Minibinder design against the PRC barrel domain of RimM

The target is the PRC barrel domain of ribosome maturation factor RimM from Rhodopseudomonas palustris.

Target sequence: EGEYYHADLIGLAAVTAAGEPLGKVAAIHNFGAGDIIEIAPPSGPTLLLPFTNAVVPTVDLEGGRVVIEMPGEI

Starting binder sequence: SELFRVMKRAEEVAEEYLDSPEERKKLVDFVYNLMLRLKRQGASEETIAEYARQALQIVRTQAEKRRREQQ

Modelled complex:
């Protein structure tokens, strides 16, 4: 519980805390320093974010979504 | 030329922050492929470079945090 394989995350809807759609989880990357979540929006460039509890506070496998708290892009 | 500078920075970040040749190659290859994908999507050279630099900053920040927390 609270544990999940990266393959289980691929294809989940990514939404903001307000419920606005961001896209779908396309990949999880790790280069040795930590996980990075890649979100493919319906159009436009891919989004890369640190896969941390602060940025991804909620993973809802049954609901088919992840909740993203966008870090301080200003 | 800006994309050339981004690839040089990716190599520098990989060498400074990642310990194994496999991790370093994965990062450099990832940045290259990210830039190709963005170019195919029609992004400008400046936008491509900014996205790649943001990806590299994430890796650097995670590596620095991991080192501090493991000490």
């Amino acid at each position: 519980e609270g544990e999940y394989y990266h393959a289980d995350l691929i294809g989940l809807a990514a939404v903001t805390a307000a419920g606005e759609p961001l896209g779908k989880v396309a990949a999880i990357h790790n280069f040795g320093a930590g996980d990075i979540i890649e979100i493919a929006p319906p159009s436009g460039p891919t989004l890369l974010l640190p896969f941390t509890n602060a940025v991804v506070p909620t993973v809802d496998l049954e609901g088919g979504r992840v909740v993203i708290e966008m870090p301080g892009e200003i | 030329s800006e994309l050339f500078r981004v690839m040089k920075r990716a190599e520098e970040v990989a060498e400074e922050y990642l310990d194994s040749p496999e991790e370093r190659k994965k990062l450099v290859d990832f940045v290259y492929n990210l830039m190709l994908r963005l170019k195919r999507q029609g992004a400008s050279e400046e936008t491509i470079a900014e996205y790649a630099r943001q990806a590299l900053q994430i890796v650097r920040t995670q590596a620095e945090k991991r080192r501090r927390e493991q000490q």

Every complex described here is a computed model, and every binding outcome is predicted from those models rather than measured.

1. What does p.Glu23Asp + p.Arg60Lys do to the starting binder? It gives a better predicted binder, which becomes the incumbent, the design that subsequent replacements build on and are compared with. In the binder's second helix, Glu23 lies against target Phe31 and Gly32, whereas the shorter Asp23 keeps the negative charge and touches only Phe31. Position 60, in the third helix, has no lasting contact with the target as either arginine or lysine. The contacts do not explain the gain, and this design alone cannot assign it to either replacement.

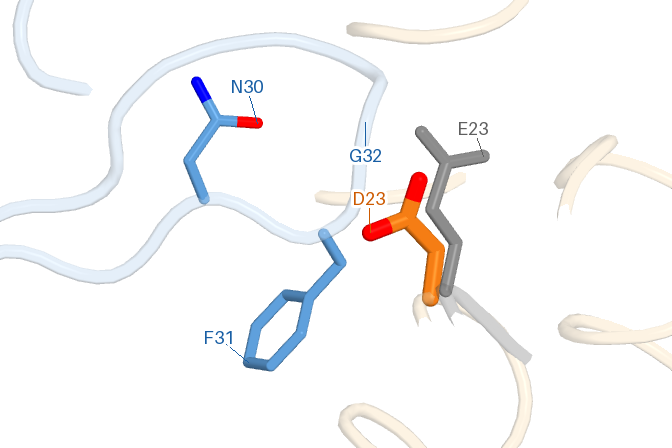
Close-up of p.Glu23Asp, with the old side chain in gray, the new one in orange, and target Asn30, Phe31 and Gly32 in blue. Throughout, dashed lines are the polar contacts of just the one model drawn; the text goes by what most predictions agree on, which may be fewer bonds.

2. How does p.Gln54Ile, in the third helix, fare? The design is slightly superior by the score and becomes the incumbent. Binder Gln54 has no consistent partner on the target, while Ile54 grazes target Leu48 and Ile74. A little added nonpolar contact may account for the small gain, though so light a touch does not show that the position needs a hydrophobic residue.

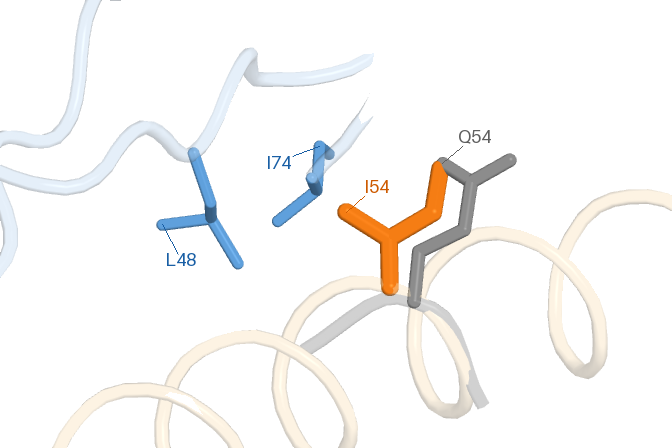
The p.Gln54Ile replacement with target Leu48 and Ile74.

3. What follows from p.Gln62Asn, further along the same helix? The result is a poorer predicted binder, so Gln62 stays. The glutamine rests against Ala33 and Gly34 in a target loop and hydrogen-bonds to the backbone of target Asp35. Asparagine keeps the packing but loses that bond, probably because its side chain is one methylene shorter. Elsewhere, binder Phe30 parts from target Leu48 and binder Leu38 from target Pro45, while binder Tyr51 gains a hydrogen bond to the target's Thr46 backbone and binder Ile54 settles against target Ile74.

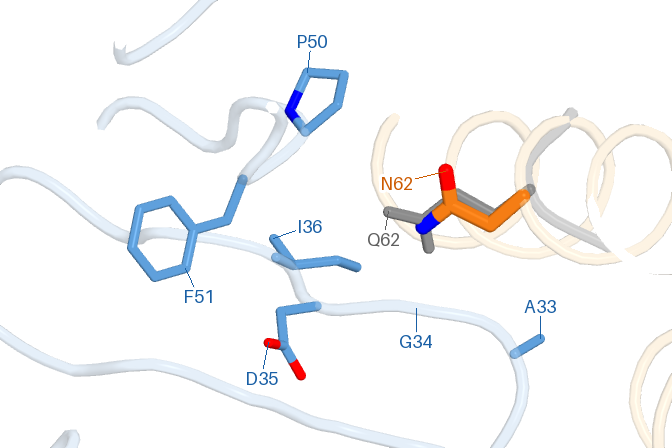
The p.Gln62Asn replacement with nearby target residues, including Ala33, Gly34 and Asp35.

4. How does p.Phe30Thr + p.Ala43His compare with the incumbent? It is far inferior by the score, and neither replacement is kept. Binder Phe30, in the second helix, lies against target His29, Phe31 and Leu48, whereas Ala43 sits in a binder loop without steady target contact. The altered binder cannot be placed reliably on the target, so its contacts are unknown. Loss of the aromatic ring is the likelier cause, although this pair does not separate the two changes.

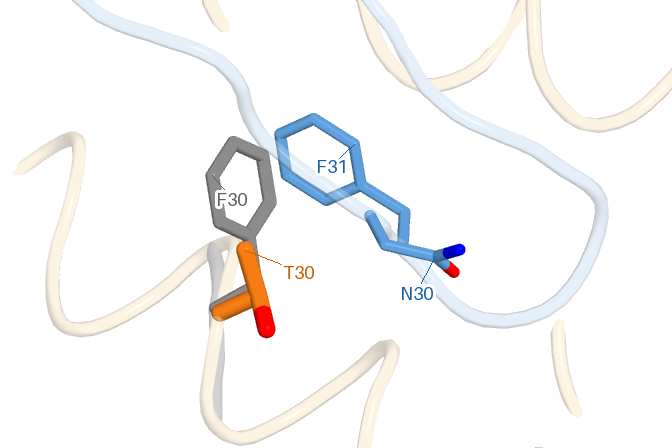
The p.Phe30Thr replacement near target Asn30 and Phe31, with the old binder overlaid on the new pose.

5. What is the effect of p.Ala63Lys in the third helix? The design is about level by the score, and the incumbent stands. Binder Ala63 only brushes target Ala33. The longer lysine makes fuller contact with it, as does binder Arg66. Extra contact with this small loop residue appears to add little.

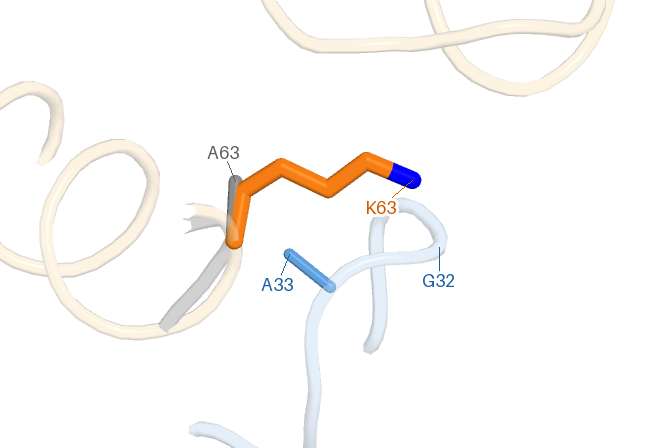
The p.Ala63Lys replacement with target Gly32 and Ala33.

6. What happens with p.Leu18Trp + p.Ile58Gln? This is a far poorer predicted binder, and both replacements are dropped. In the incumbent, Leu18 reaches from a binder loop to target Phe31, and Ile58 in the third helix covers a hydrophobic patch of target Ile36, Leu48, Leu49, Pro50 and Ile74. The new design has no dependable modelled position on the target. Tryptophan may crowd the space around Phe31, and a polar glutamine may suit the nonpolar patch badly; either or both could be responsible.

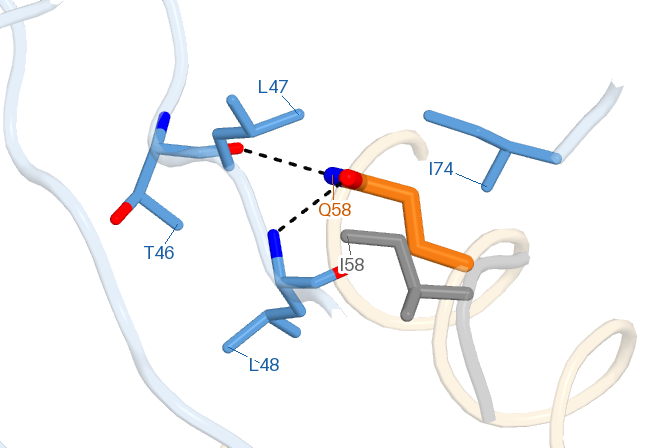
The p.Ile58Gln replacement near target Thr46, Leu47, Leu48 and Ile74, with the old binder overlaid on the new pose.

7. What comes of p.Lys60Arg, which restores the starting residue? The score is about the same, so the incumbent keeps Lys60. Neither side chain holds a contact with the target. Elsewhere, binder Leu38 leaves target Pro45 and binder Arg66 loses its hydrogen bond to the target's Gly32 backbone, at no evident cost. Since position 60 accepts either basic residue, the gain in design 1 probably comes from Asp23.

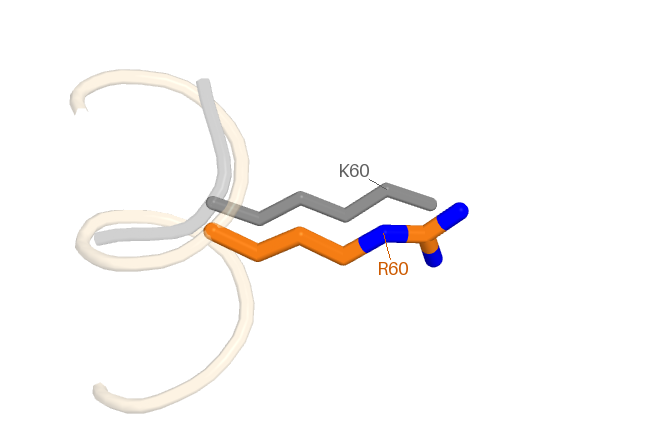
The p.Lys60Arg replacement, with no target residue near enough to be drawn.

8. Where does p.Phe30Thr + p.Arg66Lys stand? It is far inferior by the score and is set aside. It removes the binder ring that meets target His29, Phe31 and Leu48, along with the third-helix arginine that hydrogen-bonds to the backbone of target Gly32. The resulting complex is too uncertain to show what threonine or lysine does instead. Thr30 is shared with design 4, which makes it the main suspect.

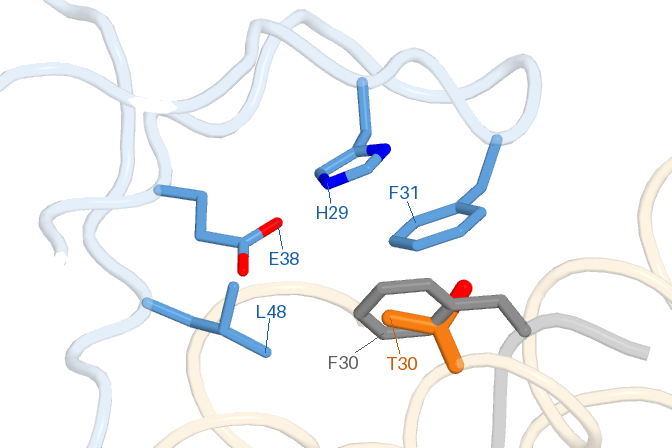
The p.Phe30Thr replacement with target His29, Phe31, Glu38 and Leu48.

9. How does the binder respond to p.Ile54Arg? It becomes a slightly better predicted binder, and Arg54 is carried forward. The isoleucine's faint contact with target Leu48 and Ile74 disappears, and arginine finds no steady partner in this model, so the contacts leave the gain unexplained. With both a nonpolar and a charged residue giving small gains here, hydrophobicity does not seem to be required.

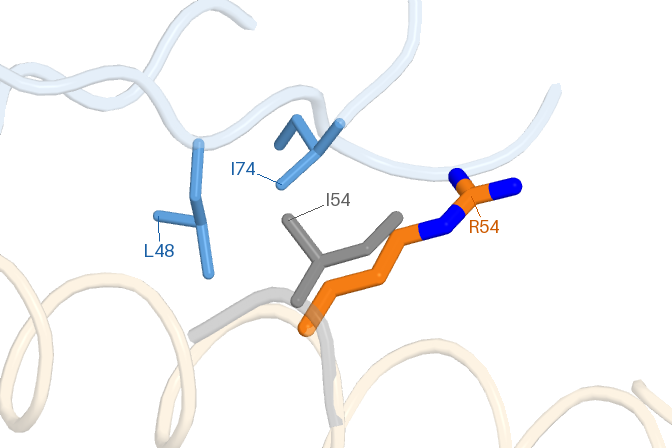
The p.Ile54Arg replacement with target Leu48 and Ile74.

10. What does p.Phe30Thr do on its own? It yields a far poorer predicted binder, and Phe30 remains. Once again the binder has no trustworthy placement, so this replacement alone is enough to reproduce the outcome of designs 4 and 8. A small, polar threonine presumably cannot span target His29, Phe31 and Leu48 as the broad, hydrophobic phenyl ring does.

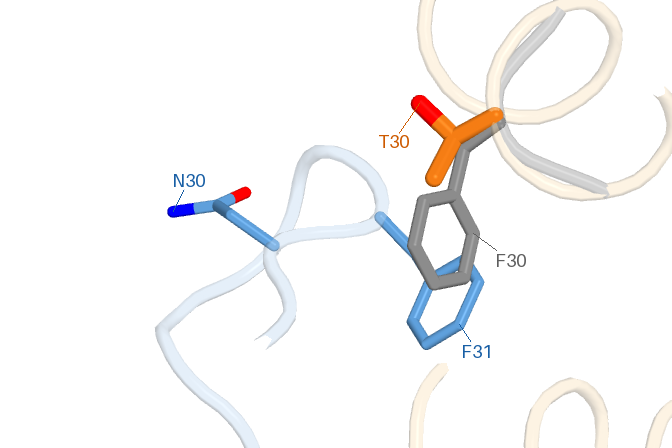
The p.Phe30Thr replacement beside target Asn30 and Phe31, with the old binder superimposed on the new pose.

11. How does p.Leu18Tyr, in the loop before the second helix, turn out? The design is far inferior by the score and is not kept. Binder Leu18 sits against target Phe31, but with tyrosine there the complex cannot be modelled with confidence. A large, rigid ring may not fit where the aliphatic leucine does. Trp18 could have a similar problem in design 6, which leaves the effect of Gln58 unresolved.

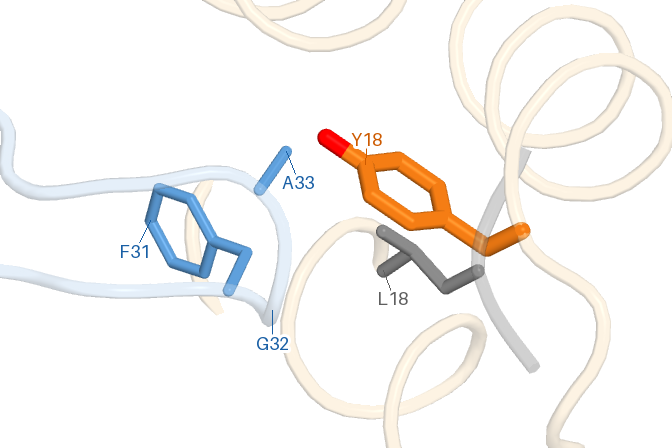
The p.Leu18Tyr replacement with target Phe31, Gly32 and Ala33.

12. What results from p.Leu27Ile in the second helix? The design is a poorer predicted binder, so Leu27 is retained. Both isomers touch target Phe31, but with isoleucine, binder Leu18 and Val59 lose contact with that ring, and binder Lys26 loses its hydrogen bond to the target's Asn30 backbone. New contacts do not make up the difference: binder Asp23 meets target Gly32, and binder Ile58 and Thr61 reach target Ile74. Branching closer to the backbone seems to disturb the way the binder closes around Phe31.

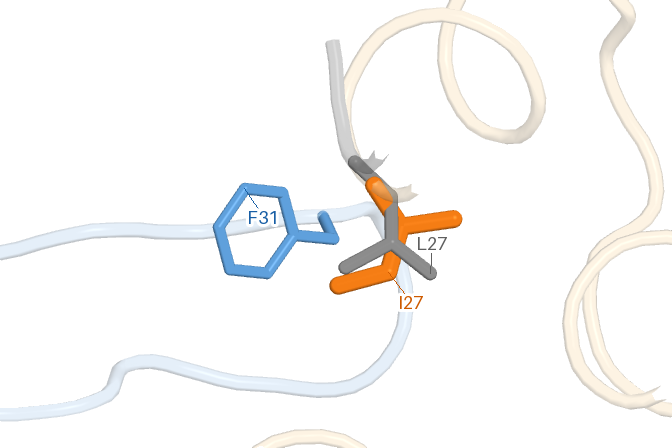
The p.Leu27Ile replacement with target Phe31.

13. How does p.Ile58Leu compare? It is roughly equal by the score, and the incumbent keeps Ile58. Leucine covers the same target residues, Ile36, Leu48, Leu49 and Pro50, while binder Gln62 adds contact with target Ile36 and binder Lys65 with target Ile74. Unlike position 27, this site appears to accept either branching pattern in a hydrophobic side chain of this size.

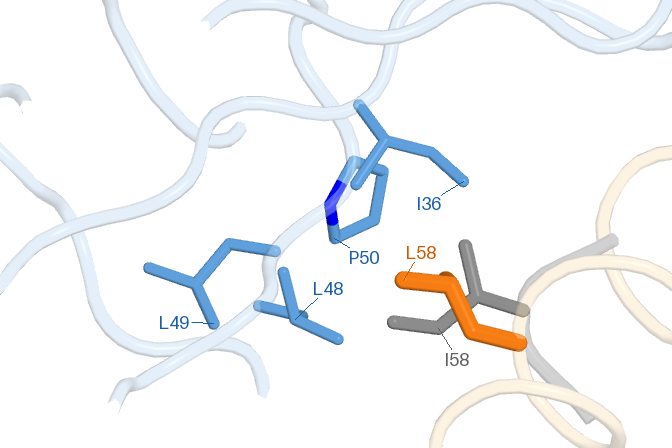
The p.Ile58Leu replacement with target Ile36, Leu48, Leu49 and Pro50.

14. What happens with p.Gln57Arg in the third helix? The design is superior by the score and takes over as the incumbent. Binder Gln57 makes no lasting contact, whereas Arg57 lies along target Ile74 and hydrogen-bonds to its backbone. Arginine's greater reach and its hydrogen-bond donors plausibly explain the gain. Ile74 ends the target sequence used here, so this contact might differ in a longer protein.

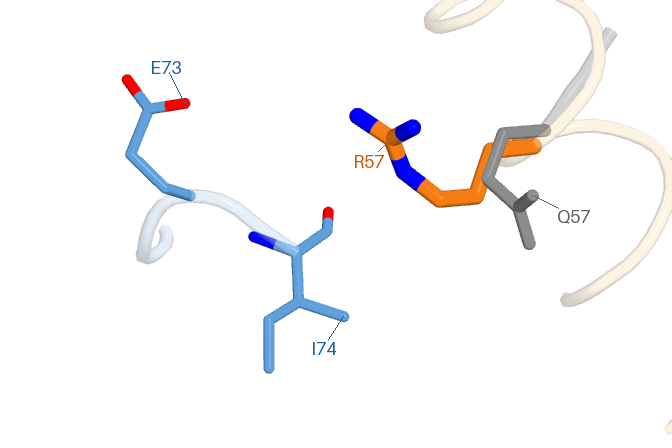
The p.Gln57Arg replacement with target Glu73 and Ile74.

15. What is the effect of p.Phe30Trp? It makes a far poorer predicted binder and is discarded. Tryptophan meets target His29, Phe31 and Leu48 just as phenylalanine does, so its partners alone do not explain the drop. Binder Tyr51 does shift from target Pro45 to Thr46 and Leu48, which may mean that the larger ring alters how the helices sit. Taken with the threonine designs, this suggests that position 30 depends on the size and shape of phenylalanine.

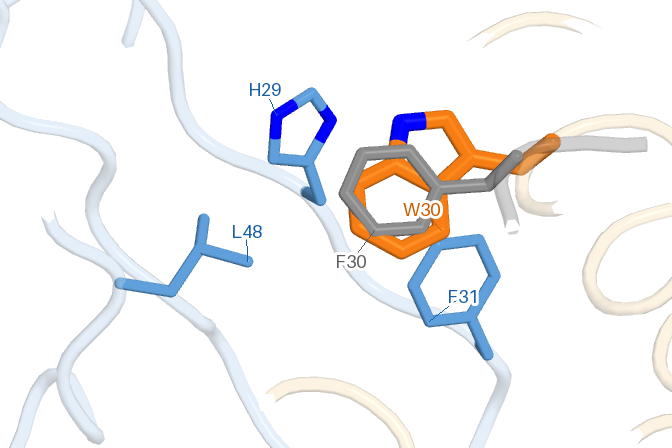
The p.Phe30Trp replacement with target His29, Phe31 and Leu48.

16. How does p.Gln62Asn fare now that the binder carries Arg54 and Arg57? It is far inferior by the score, and Gln62 again stays. Asparagine still touches target Ala33 but loses both Gly34 and the hydrogen bond to the Asp35 backbone. Binder Arg57 also comes away from target Ile74, although binder Arg54 gains a hydrogen bond to the target's Leu48 backbone and binder Arg66 meets target Gly32. Both asparagine designs lack the Asp35 bond, supporting the inference that glutamine's length matters.

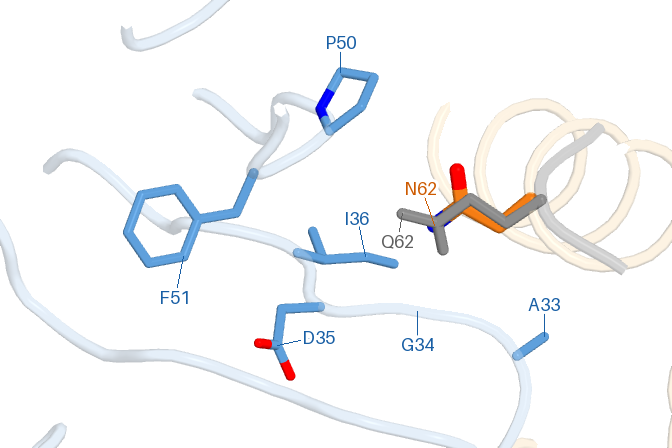
The p.Gln62Asn replacement with target Ala33, Gly34, Asp35, Ile36, Pro50 and Phe51.

17. What follows from p.Arg9Tyr + p.Tyr51Thr? The pair gives a better predicted binder, and both replacements are kept. Position 9, in the first helix, has no steady target contact before or after. In the third helix, Tyr51 rests on target Pro45, while the smaller Thr51 only skims target Pro45, Thr46 and Leu48, and binder Thr47 now settles against Pro45. Removing the bulky ring may let this end of the helix sit more comfortably, but neither replacement is tested alone, so neither can take the credit.

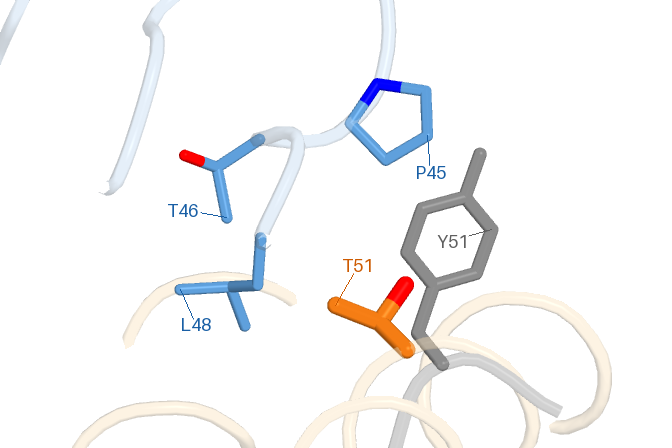
The p.Tyr51Thr replacement with target Pro45, Thr46 and Leu48.

Design 17 is the best overall. It is a far better predicted binder than the start, and its interface is modelled with confidence. Relative to the starting sequence, it carries p.Arg9Tyr + p.Glu23Asp + p.Tyr51Thr + p.Gln54Arg + p.Gln57Arg + p.Arg60Lys.

Final binder sequence: SELFRVMKYAEEVAEEYLDSPEDRKKLVDFVYNLMLRLKRQGASEETIAETARRALRIVKTQAEKRRREQQ

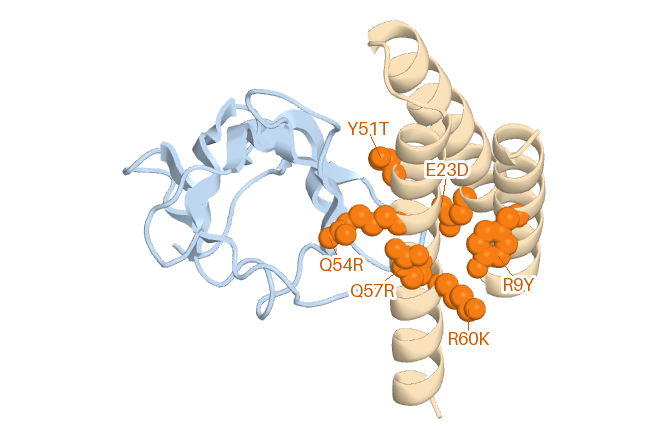
The whole final complex, with the target in pale blue, the binder in pale orange, and side chains that differ from the start as orange spheres.

The predictions favor a binder that fits closely around target Phe31, using Leu18, Asp23, Lys26, Leu27 and Phe30, with Lys26 also bonding to the target's Asn30 backbone. Phenylalanine at 30 and leucine at 18 and 27 are preferred over every alternative tried. On the target's hydrophobic patch of Ile36, Leu48, Leu49 and Pro50, either isoleucine or leucine serves at binder position 58.

Around this core, the predictions favor long polar side chains that reach the target's backbone, especially binder Gln62 to target Asp35 and binder Arg57 to target Ile74. In the final model, binder Arg54 and Arg66 also bond to the backbone at target Leu48 and Gly32, respectively. Binder Arg37 forms a salt bridge with target Glu38, and binder Leu38 and Thr47 lie against target Pro45, although no design tests positions 37, 38 or 47.

The binder replacements that the predictions disfavor are threonine or tryptophan at 30, a large aromatic residue at 18, isoleucine at 27 and asparagine at 62. A polar residue at 58 is chemically doubtful but untested alone. At the closely fitted positions, even a change that looks conservative can weaken predicted binding.